User: The target is a MerR family transcriptional regulator from Cytobacillus.

Target sequence: MSDLRFIEECKLLHLPLEEIKRKLEMKTKREIQTGEVEKHINAVTLQIKQLHQEIAVLMPLINTLDDEQKDGFSKKLTIESTALLRSLSDLTS

Starting minibinder sequence: VYRIIRRGLEATERQLKALKNALKAELRRFEAKEAEPDDDDEEEERDRRAIKVIKTLIRIVEKLINLIKTILKIIELLAALN

The predicted pose of the binder on its target:
Amino acid sequence: MSDLRFIEECKLLHLPLEEIKRKLEMKTKREIQTGEVEKHINAVTLQIKQLHQEIAVLMPLINTLDDEQKDGFSKKLTIESTALLRSLSDLTS
Amino acid sequence: VYRIIRRGLEATERQLKALKNALKAELRRFEAKEAEPDDDDEEEERDRRAIKVIKTLIRIVEKLINLIKTILKIIELLAALN
């Protein structure tokens, strides 16, 4: 939407010049921020896709470990996972 | 509202960074062990498999941290739009 059309709409509402300037500045700021949000949403989508690909690589690698190695990793991951779940539980309380 | 979600995500980021550091410490332990002279080829193979798993876990944790940071940025921008 062009700035000329926006200015004409403000004049139809009989807004003073100072208010028109302020509204135009706020419109431009909002458009810039909306573009930034869209950019970061697109980044989240890519990050989730890349994460899914890494998990797909991890699954067969785990199957190459012997039972002793699997048990060791499970114990370490459980410790850190418990700490993570505790942090998330605080969000729900 | 956004404050509660932000606080929780920041706590999650701290826990993921701690996990990353623990995984990196474990990787250094295995890499130091691999560098030593060793006449057990089976032990060396076990260590190589463990190293591959640890490296992949580190990549996953790094991607999770970056995802949390990106979500925090979105929350910040959305709060500013109000």
């Amino acid at each position: 939407m062009s700035d000329l059309r926006f200015i004409e709409e403000c004049k139809l509402l009989h807004l003073p010049l100072e208010e028109i300037k302020r509204k135009l500045e706020m419109k431009t700021k909002r458009e810039i921020q909306t573009g930034e949000v869209e950019k970061h949403i697109n980044a989240v989508t890519l990050q989730i896709k890349q994460l899914h690909q890494e998990i797909a690589v991890l699954m067969p690698l785990i199957n190459t470990l012997d039972d002793e190695q699997k048990d060791g990793f499970s114990k370490k991951l459980t410790i850190e996972s418990t700490a993570l779940l505790r942090s998330l539980s605080d969000l729900t309380s | 509202v956004y404050r509660i979600i932000r606080r929780g995500l920041e706590a999650t980021e701290r826990q993921l960074k701690a996990l990353k550091n623990a995984l990196k410490a474990e990787l250094r332990r295995f890499e130091a062990k691999e560098a030593e002279p060793d006449d057990d080829d089976e032990e060396e193979e076990r260590d190589r498999r463990a190293i591959k798993v640890i490296k992949t876990l580190i990549r996953i944790v790094e991607k999770l941290i970056n995802l949390i940071k990106t979500i925090l940025k979105i929350i910040e921008l959305l709060a500013a739009l109000n």

Model: All the structures and binding changes discussed here come from a computational model of the interface, not from measurement.

User: Can you tell me whether Lys73Thr in the binder damages the interface?

Model: No, binding likely holds. Threonine rests against the target's His40 just as lysine does, and binder Leu57 picks up a contact with target Leu77. Position 73 seems to need neither a long side chain nor a positive charge. The starting design remains the reference, the best so far, on which each mutant is built.

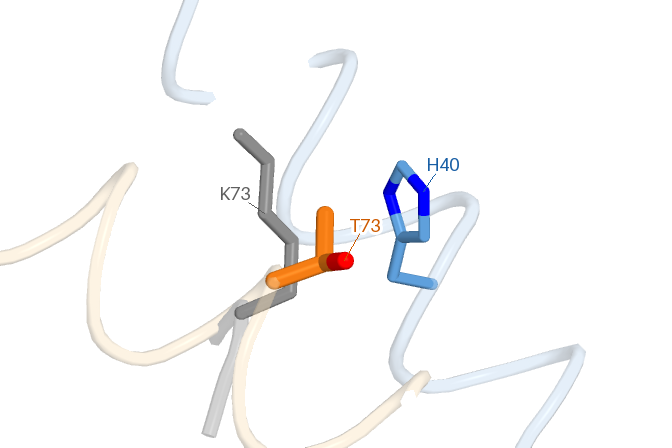
Lys73Thr beside target His40, with the old side chain in gray, the new one in orange and target residues in blue. The close-ups each come from a single predicted structure, whose polar contacts are dashed; the text follows the consensus of the predictions, so the two can differ.

User: What happens to binding in the Ile60Leu/Ile71Leu/Leu77Asn mutant?

Model: It likely goes down, so the reference stays. In the reference, binder Ile60 sits among target Leu51, Glu54, Ile55 and Leu58, binder Ile71 grazes target Val44, and binder Leu77 covers target Glu36 and Val37. Polar asparagine may suit that last patch poorly, but the mutant cannot be placed reliably on the target, so its contacts are unknown.

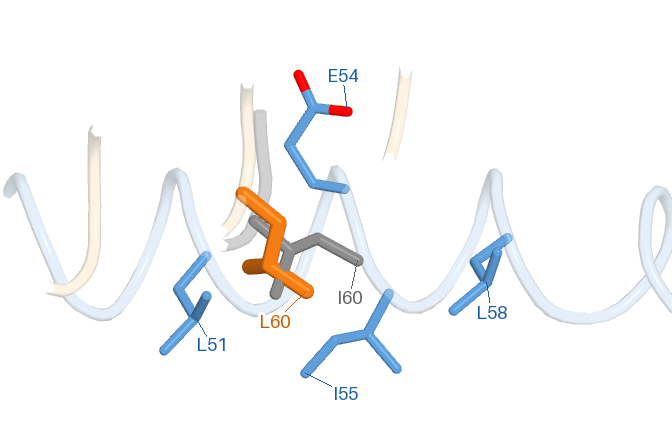
Ile60Leu overlaid on the reference pose, with target Leu51, Glu54, Ile55 and Leu58.

User: In your opinion, does Thr12Val push affinity up or down?

Model: Up, according to the prediction. Threonine only brushes target Leu84 and Leu88, whereas valine settles against target Ser87 and Leu88. Binder Ala22 also gains a contact with target Glu80. Valine has threonine's shape with a methyl in place of the hydroxyl, which probably suits these leucine-rich surroundings. This mutant becomes the reference.

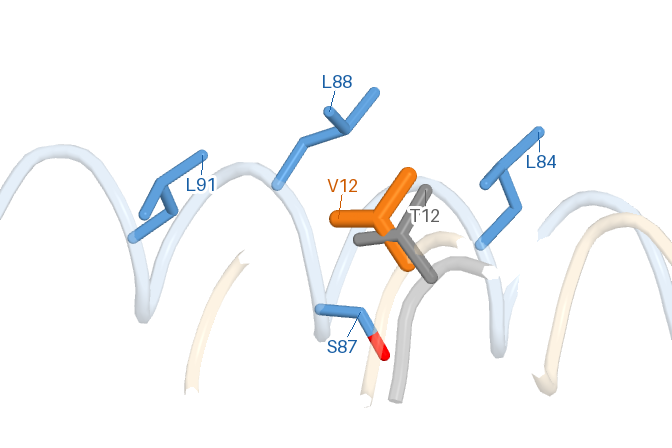
Thr12Val with target Leu84, Ser87, Leu88 and Leu91.

User: Does Glu13Ile/Glu26Ile/Asp38Glu harm the interface?

Model: Yes, binding likely suffers. Binder positions 13 and 38 make no lasting target contact before or after. Ile26 still touches target Lys76 but cannot form glutamate's salt bridge to it, and binder Gln15 loses target Leu84. The missing charge pair is a plausible cause, though it is not tested alone. The reference is unchanged.

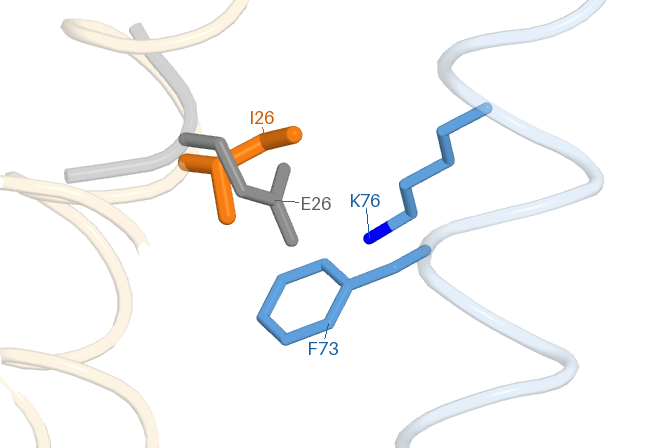
Glu26Ile with target Phe73 and Lys76.

User: How does binding change with Gln15Asp/Arg46Lys/Asn66Lys?

Model: It likely rises a great deal, and this becomes the reference. Binder Asp15 keeps glutamine's packing on target Ala83 and Leu84 and adds a hydrogen bond to Ser87. Binder Lys46 retains arginine's links to target Asp66 and Gln69 but loses the salt bridge to Glu68. Binder Lys66 gives up a backbone hydrogen bond with target Gln47, while binder Lys63 gains a salt bridge to target Glu54. The new polar bonds may outweigh the losses, but no single replacement can be credited.

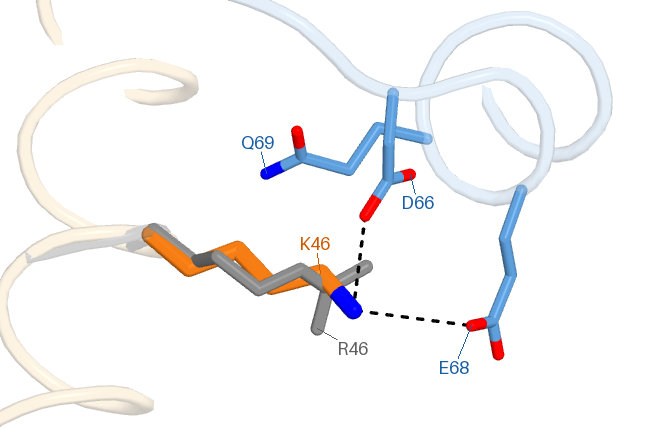
Arg46Lys with target Asp66, Glu68 and Gln69.

User: Which way would you expect Leu9Ile/Leu19Met/Leu23Gln/Ile54Val to move affinity?

Model: Neither way, the prediction suggests. Binder Ile9 and Val54 keep their respective target partners, Leu91 and Phe73. Binder Met19 reaches beyond target Glu80 to Ser81 and Leu84, while Gln23 only skims the target's Leu77, where leucine makes firm contact. Gains and losses may cancel, and the reference stands.

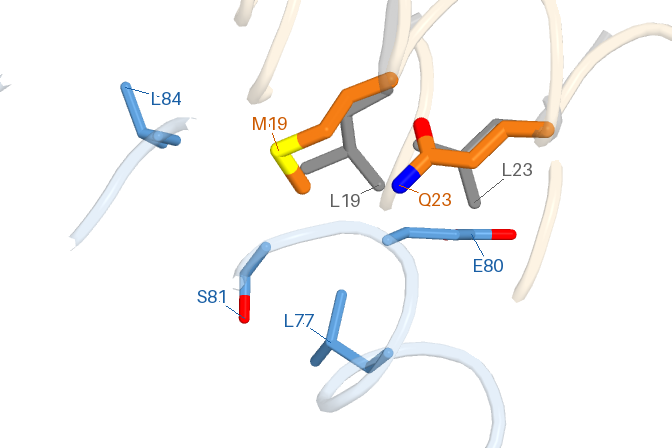
Leu19Met and Leu23Gln with target Leu77, Glu80, Ser81 and Leu84.

User: Is Phe30Glu/Lys63Asn/Leu78Tyr damaging to the interface?

Model: Yes, binding is predicted to weaken, and the mutant is set aside. Binder Lys63 lies along target Gln50, Leu51 and Glu54, pairing with the glutamate's charge, but the shorter, neutral asparagine keeps only Leu51. Binder Tyr78 loses leucine's contact with target Val37, and Glu30 loses phenylalanine's light touch on target Phe73. Any of these losses could contribute.

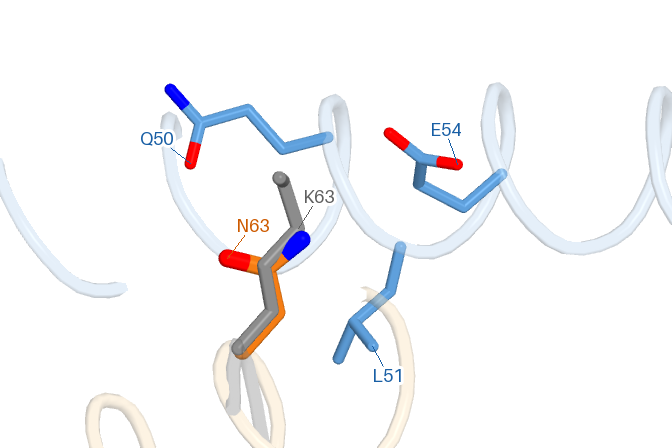
Lys63Asn with target Gln50, Leu51 and Glu54.

User: What happens to binding with Lys46Arg?

Model: It likely stays put, and the reference keeps lysine. Arginine restores the salt bridge to target Glu68 while holding on to Asp66 and Gln69, and binder Val53 gains target Ile62. Either positive residue seems to serve this acidic patch, which suggests that the earlier large predicted gain comes from Gln15Asp, Asn66Lys or both.

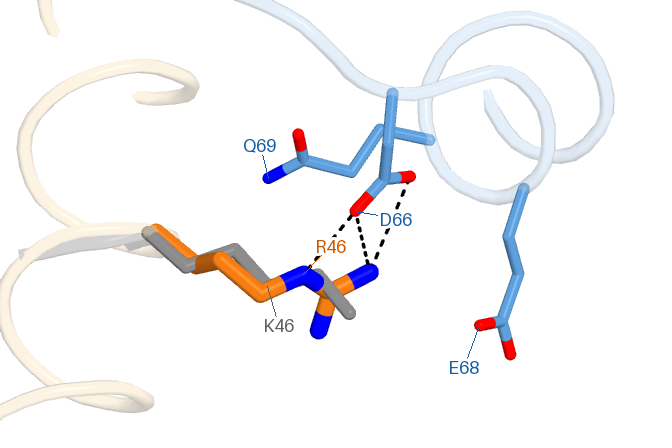
Lys46Arg with target Asp66, Glu68 and Gln69.

User: Would you say Ala11Ser/Glu26Asp/Leu64Val pushes affinity up or down?

Model: Sharply down, by prediction, so the reference stays. Binder Asp26 keeps the salt bridge to target Lys76 but not the packing, Val64 still meets target Leu51, and Ser11 loses alanine's slight contact with target Ser87. Along the first helix, binder Ile5 gains target Asp90 and Leu91, Leu9 trades target Leu91 for Ser87, and Val12 loses target Ser87 and Leu88. The shorter side chains may seat that helix less well.

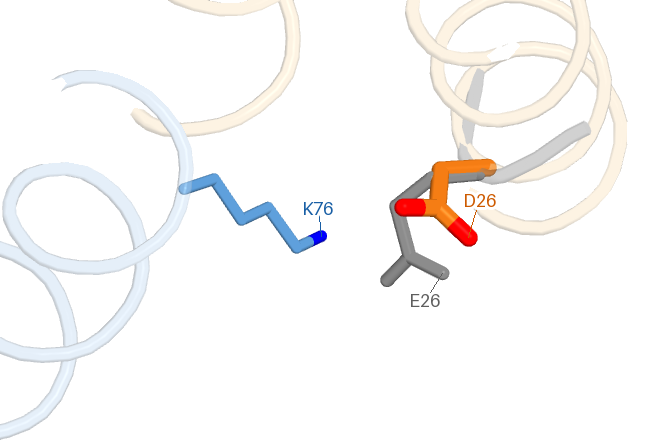
Glu26Asp beside target Lys76, with the reference binder overlaid on the mutant's pose.

User: Can you tell me whether Ala11His/Ala18Arg/Leu67Gln/Thr70Ser hurts the interface?

Model: Yes, binding likely suffers badly, and none of it is kept. In the reference, binder Leu67 covers target Val44 and Ile48, while Thr70 touches target His40 and Val44 and hydrogen-bonds to Gln47. Binder Ala11 and Ala18 lie lightly against target Ser87 and Glu80. Lost hydrophobic surface or crowding at the alanine sites could be responsible, but the model finds no dependable arrangement to show which.

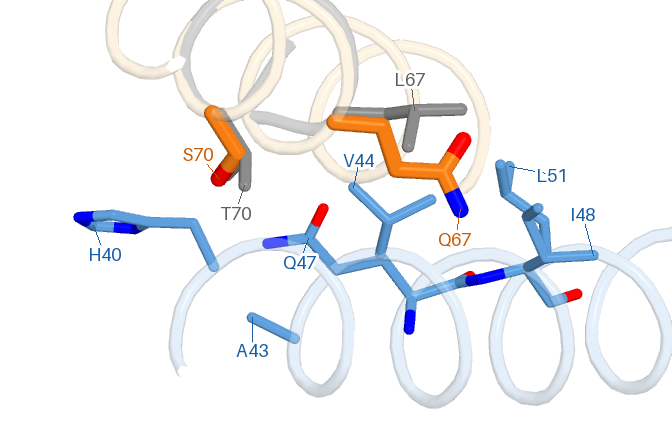
Leu67Gln and Thr70Ser overlaid on the reference pose, with target His40, Val44, Gln47 and Ile48.

User: What does Leu81His do to binding?

Model: It likely lowers it. Leucine, near the end of the binder's second helix, lies against target Arg30 and Gln33. Histidine makes no stable contact, and binder Leu78 also loses target Val37, although binder Val53 gains target Ile62. The polar ring probably holds this end down less well than an aliphatic chain. The reference keeps leucine.

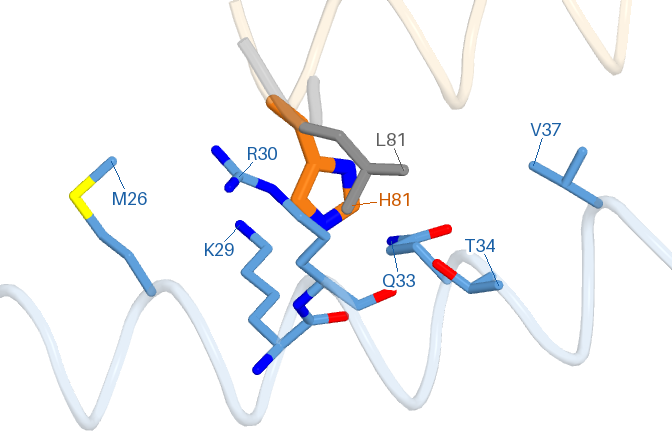
Leu81His with target Arg30, Gln33 and Val37.

User: What is your view of Lys63Arg: affinity up or down?

Model: Neither direction, it seems from the model. Arginine preserves lysine's packing on target Gln50, Leu51 and Glu54 and the salt bridge to Glu54. It adds a hydrogen bond to Gln50 with no evident benefit. Either long, positive side chain appears to fit, and the reference is unchanged.

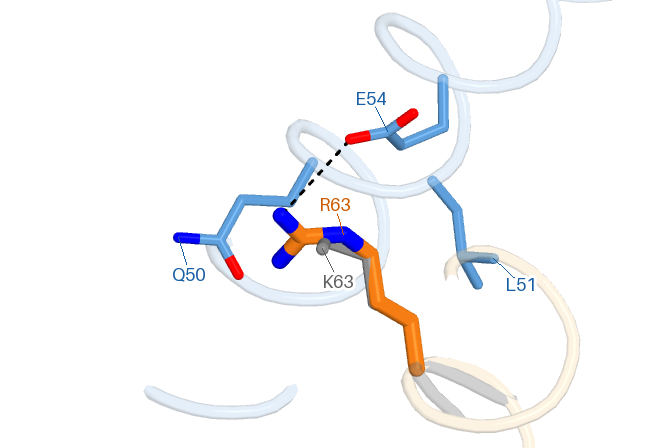
Lys63Arg with target Gln50, Leu51 and Glu54.

User: Does Gly8Lys/Thr56Ala/Leu57Met/Ile60Val damage the interface?

Model: No, it likely benefits binding, and it becomes the reference. Where glycine hardly reaches target Leu91, binder Lys8 lies against Asp90 and Leu91 and hydrogen-bonds to the Asp90 backbone. Binder Ala56, Met57 and Val60 keep the existing contacts around target Leu58. Binder Val12, Val53 and Lys66 gain packing on target Leu91, Ile62 and Gln47 respectively, while binder Lys63 loses its salt bridge. Lysine's reach is a plausible contributor, as is replacing helix-weakening glycine, but the effects cannot be separated.

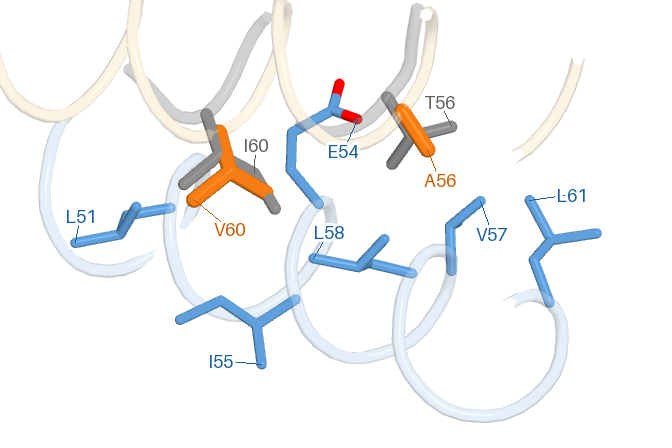
Ile60Val and Thr56Ala with target Glu54, Ile55, Leu58 and Leu61.

User: What happens to binding in the Ala11Asn/Asp15Leu/Leu19Lys/Leu77Met mutant?

Model: It likely drops steeply, leaving the reference in place. Binder Leu15 keeps target Ala83 but loses Leu84 and the hydrogen bond to Ser87, and Asn11 no longer touches that serine. Binder Lys19 leaves target Glu80 for Phe6 and Ser81, and Met77 adds target His40. Binder Ala22, Lys63 and Thr70 also shed contacts. The new partners apparently fail to make up for disturbing the first helix's fit.

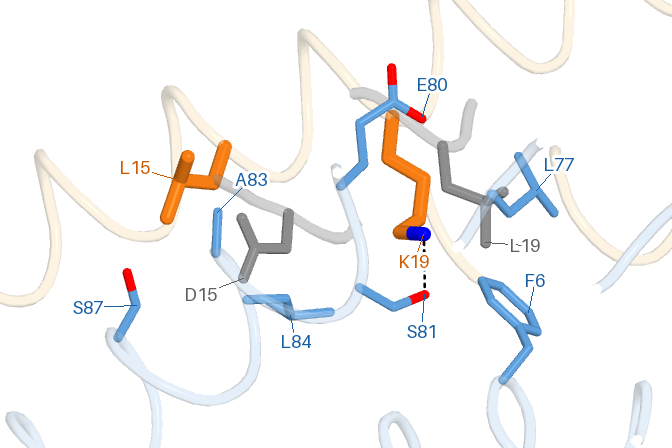
Leu19Lys and Asp15Leu with target Phe6, Glu80, Ser81, Ala83, Leu84 and Ser87.

User: Do you expect Val12Thr/Arg49Glu/Leu64Lys/Leu67Val to raise or lower affinity?

Model: Lower it greatly, in the prediction, so the reference stays. The binder shifts, and its Thr12 meets target Leu84 instead of Ser87, Leu88 and Leu91. Binder Val67 trades target Val44 for Gln47, and Glu49 bonds to target Thr64 in place of arginine's bond to its backbone. Binder Lys64 keeps target Leu51 and finds polar partners in Glu9 and Ser81. Even new salt bridges, there and between binder Lys8 and target Asp90, seem a poor exchange for hydrophobic packing.

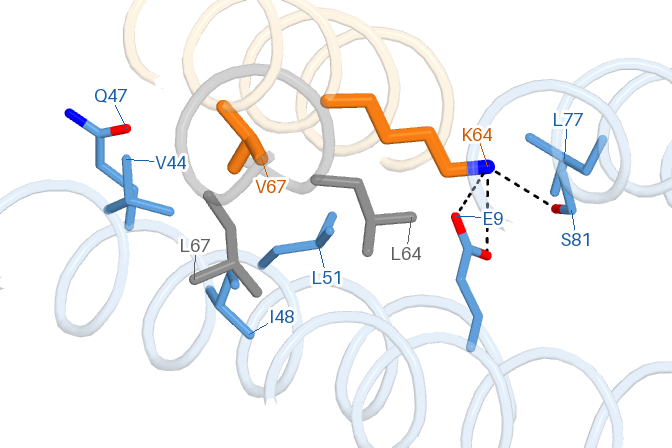
Leu67Val and Leu64Lys with target Glu9, Val44, Gln47, Ile48, Leu51 and Ser81.

User: Is the interface harmed by Leu9Arg/Leu23Ile/Lys73Arg?

Model: Yes, binding likely suffers, and the reference is retained. Binder positions 9, 23 and 73 still touch target Leu91, Leu77 and His40 respectively, and binder Leu19 gains target Leu77. The contacts do not explain the decline, though a charged arginine may be a poor neighbor for target Leu91.

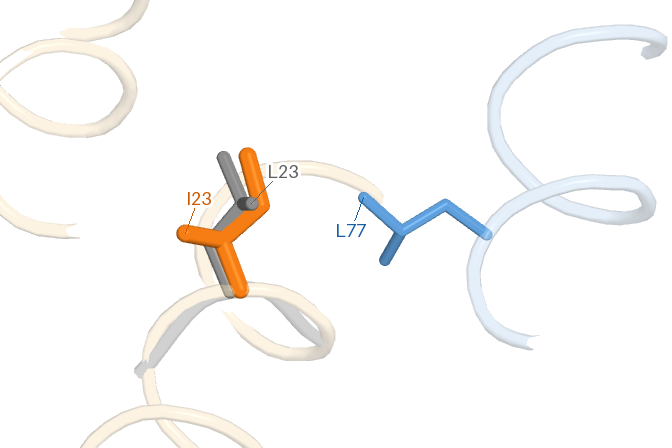
Leu23Ile beside target Leu77.

User: How does binding fare with Ala11Ser/Arg29Ala/Arg49Tyr/Leu67Met?

Model: It likely falls a long way, and the mutant is not kept. Binder Ala29 removes a like charge near target Lys76, and Tyr49 hydrogen-bonds to target Thr64 and the Leu61 backbone. However, binder Met67 slides from target Val44 toward Gln47 and Leu51, and Ser11 loses its touch on target Ser87. Binder Val12 and Phe30 lose packing, and Lys46 loses its salt bridge to target Asp66. Small losses across the interface may add up.

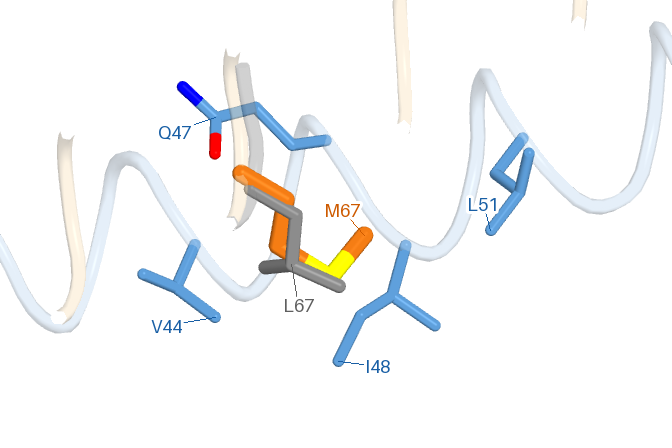
Leu67Met with target Val44, Gln47, Ile48 and Leu51.

User: Which design is best overall, and what does this target want from a binder?

Model: The best carries Gly8Lys/Thr12Val/Gln15Asp/Arg46Lys/Thr56Ala/Leu57Met/Ile60Val/Asn66Lys. Its interface is modelled with confidence, and it is predicted to bind far better than the starting design.

Final sequence: VYRIIRRKLEAVERDLKALKNALKAELRRFEAKEAEPDDDDEEEEKDRRAIKVIKAMIRVVEKLIKLIKTILKIIELLAALN

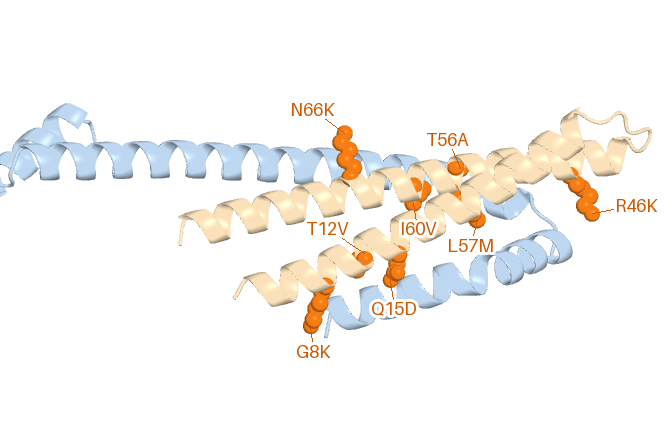
The whole final complex, with the target in pale blue, the binder in pale orange and side chains that differ from the start as orange spheres.

The predictions favor two helices with aliphatic side chains along the target's hydrophobic surface. On the binder's first helix, Val12 against target Leu88 is the clearest single gain. On the second, Val60, Leu64 and Leu67 cover the target from Leu58 back to Val44, and Leu77, Leu78 and Leu81 extend the contact toward Arg30.

Around that packing, they favor matched polar groups: binder Lys8 by target Asp90, Asp15 by target Ser87, Glu26 by target Lys76, and lysine or arginine at binder positions 46 and 63, facing target Asp66 and Glu54. Binder position 73 accepts lysine or threonine.

They disfavor histidine at binder position 81. Every mutant replacing binder Ala11, Glu26, Leu64 or Leu67 also fares worse, though always alongside other changes. Above all, the predictions argue against giving up hydrophobic packing for extra hydrogen bonds or salt bridges.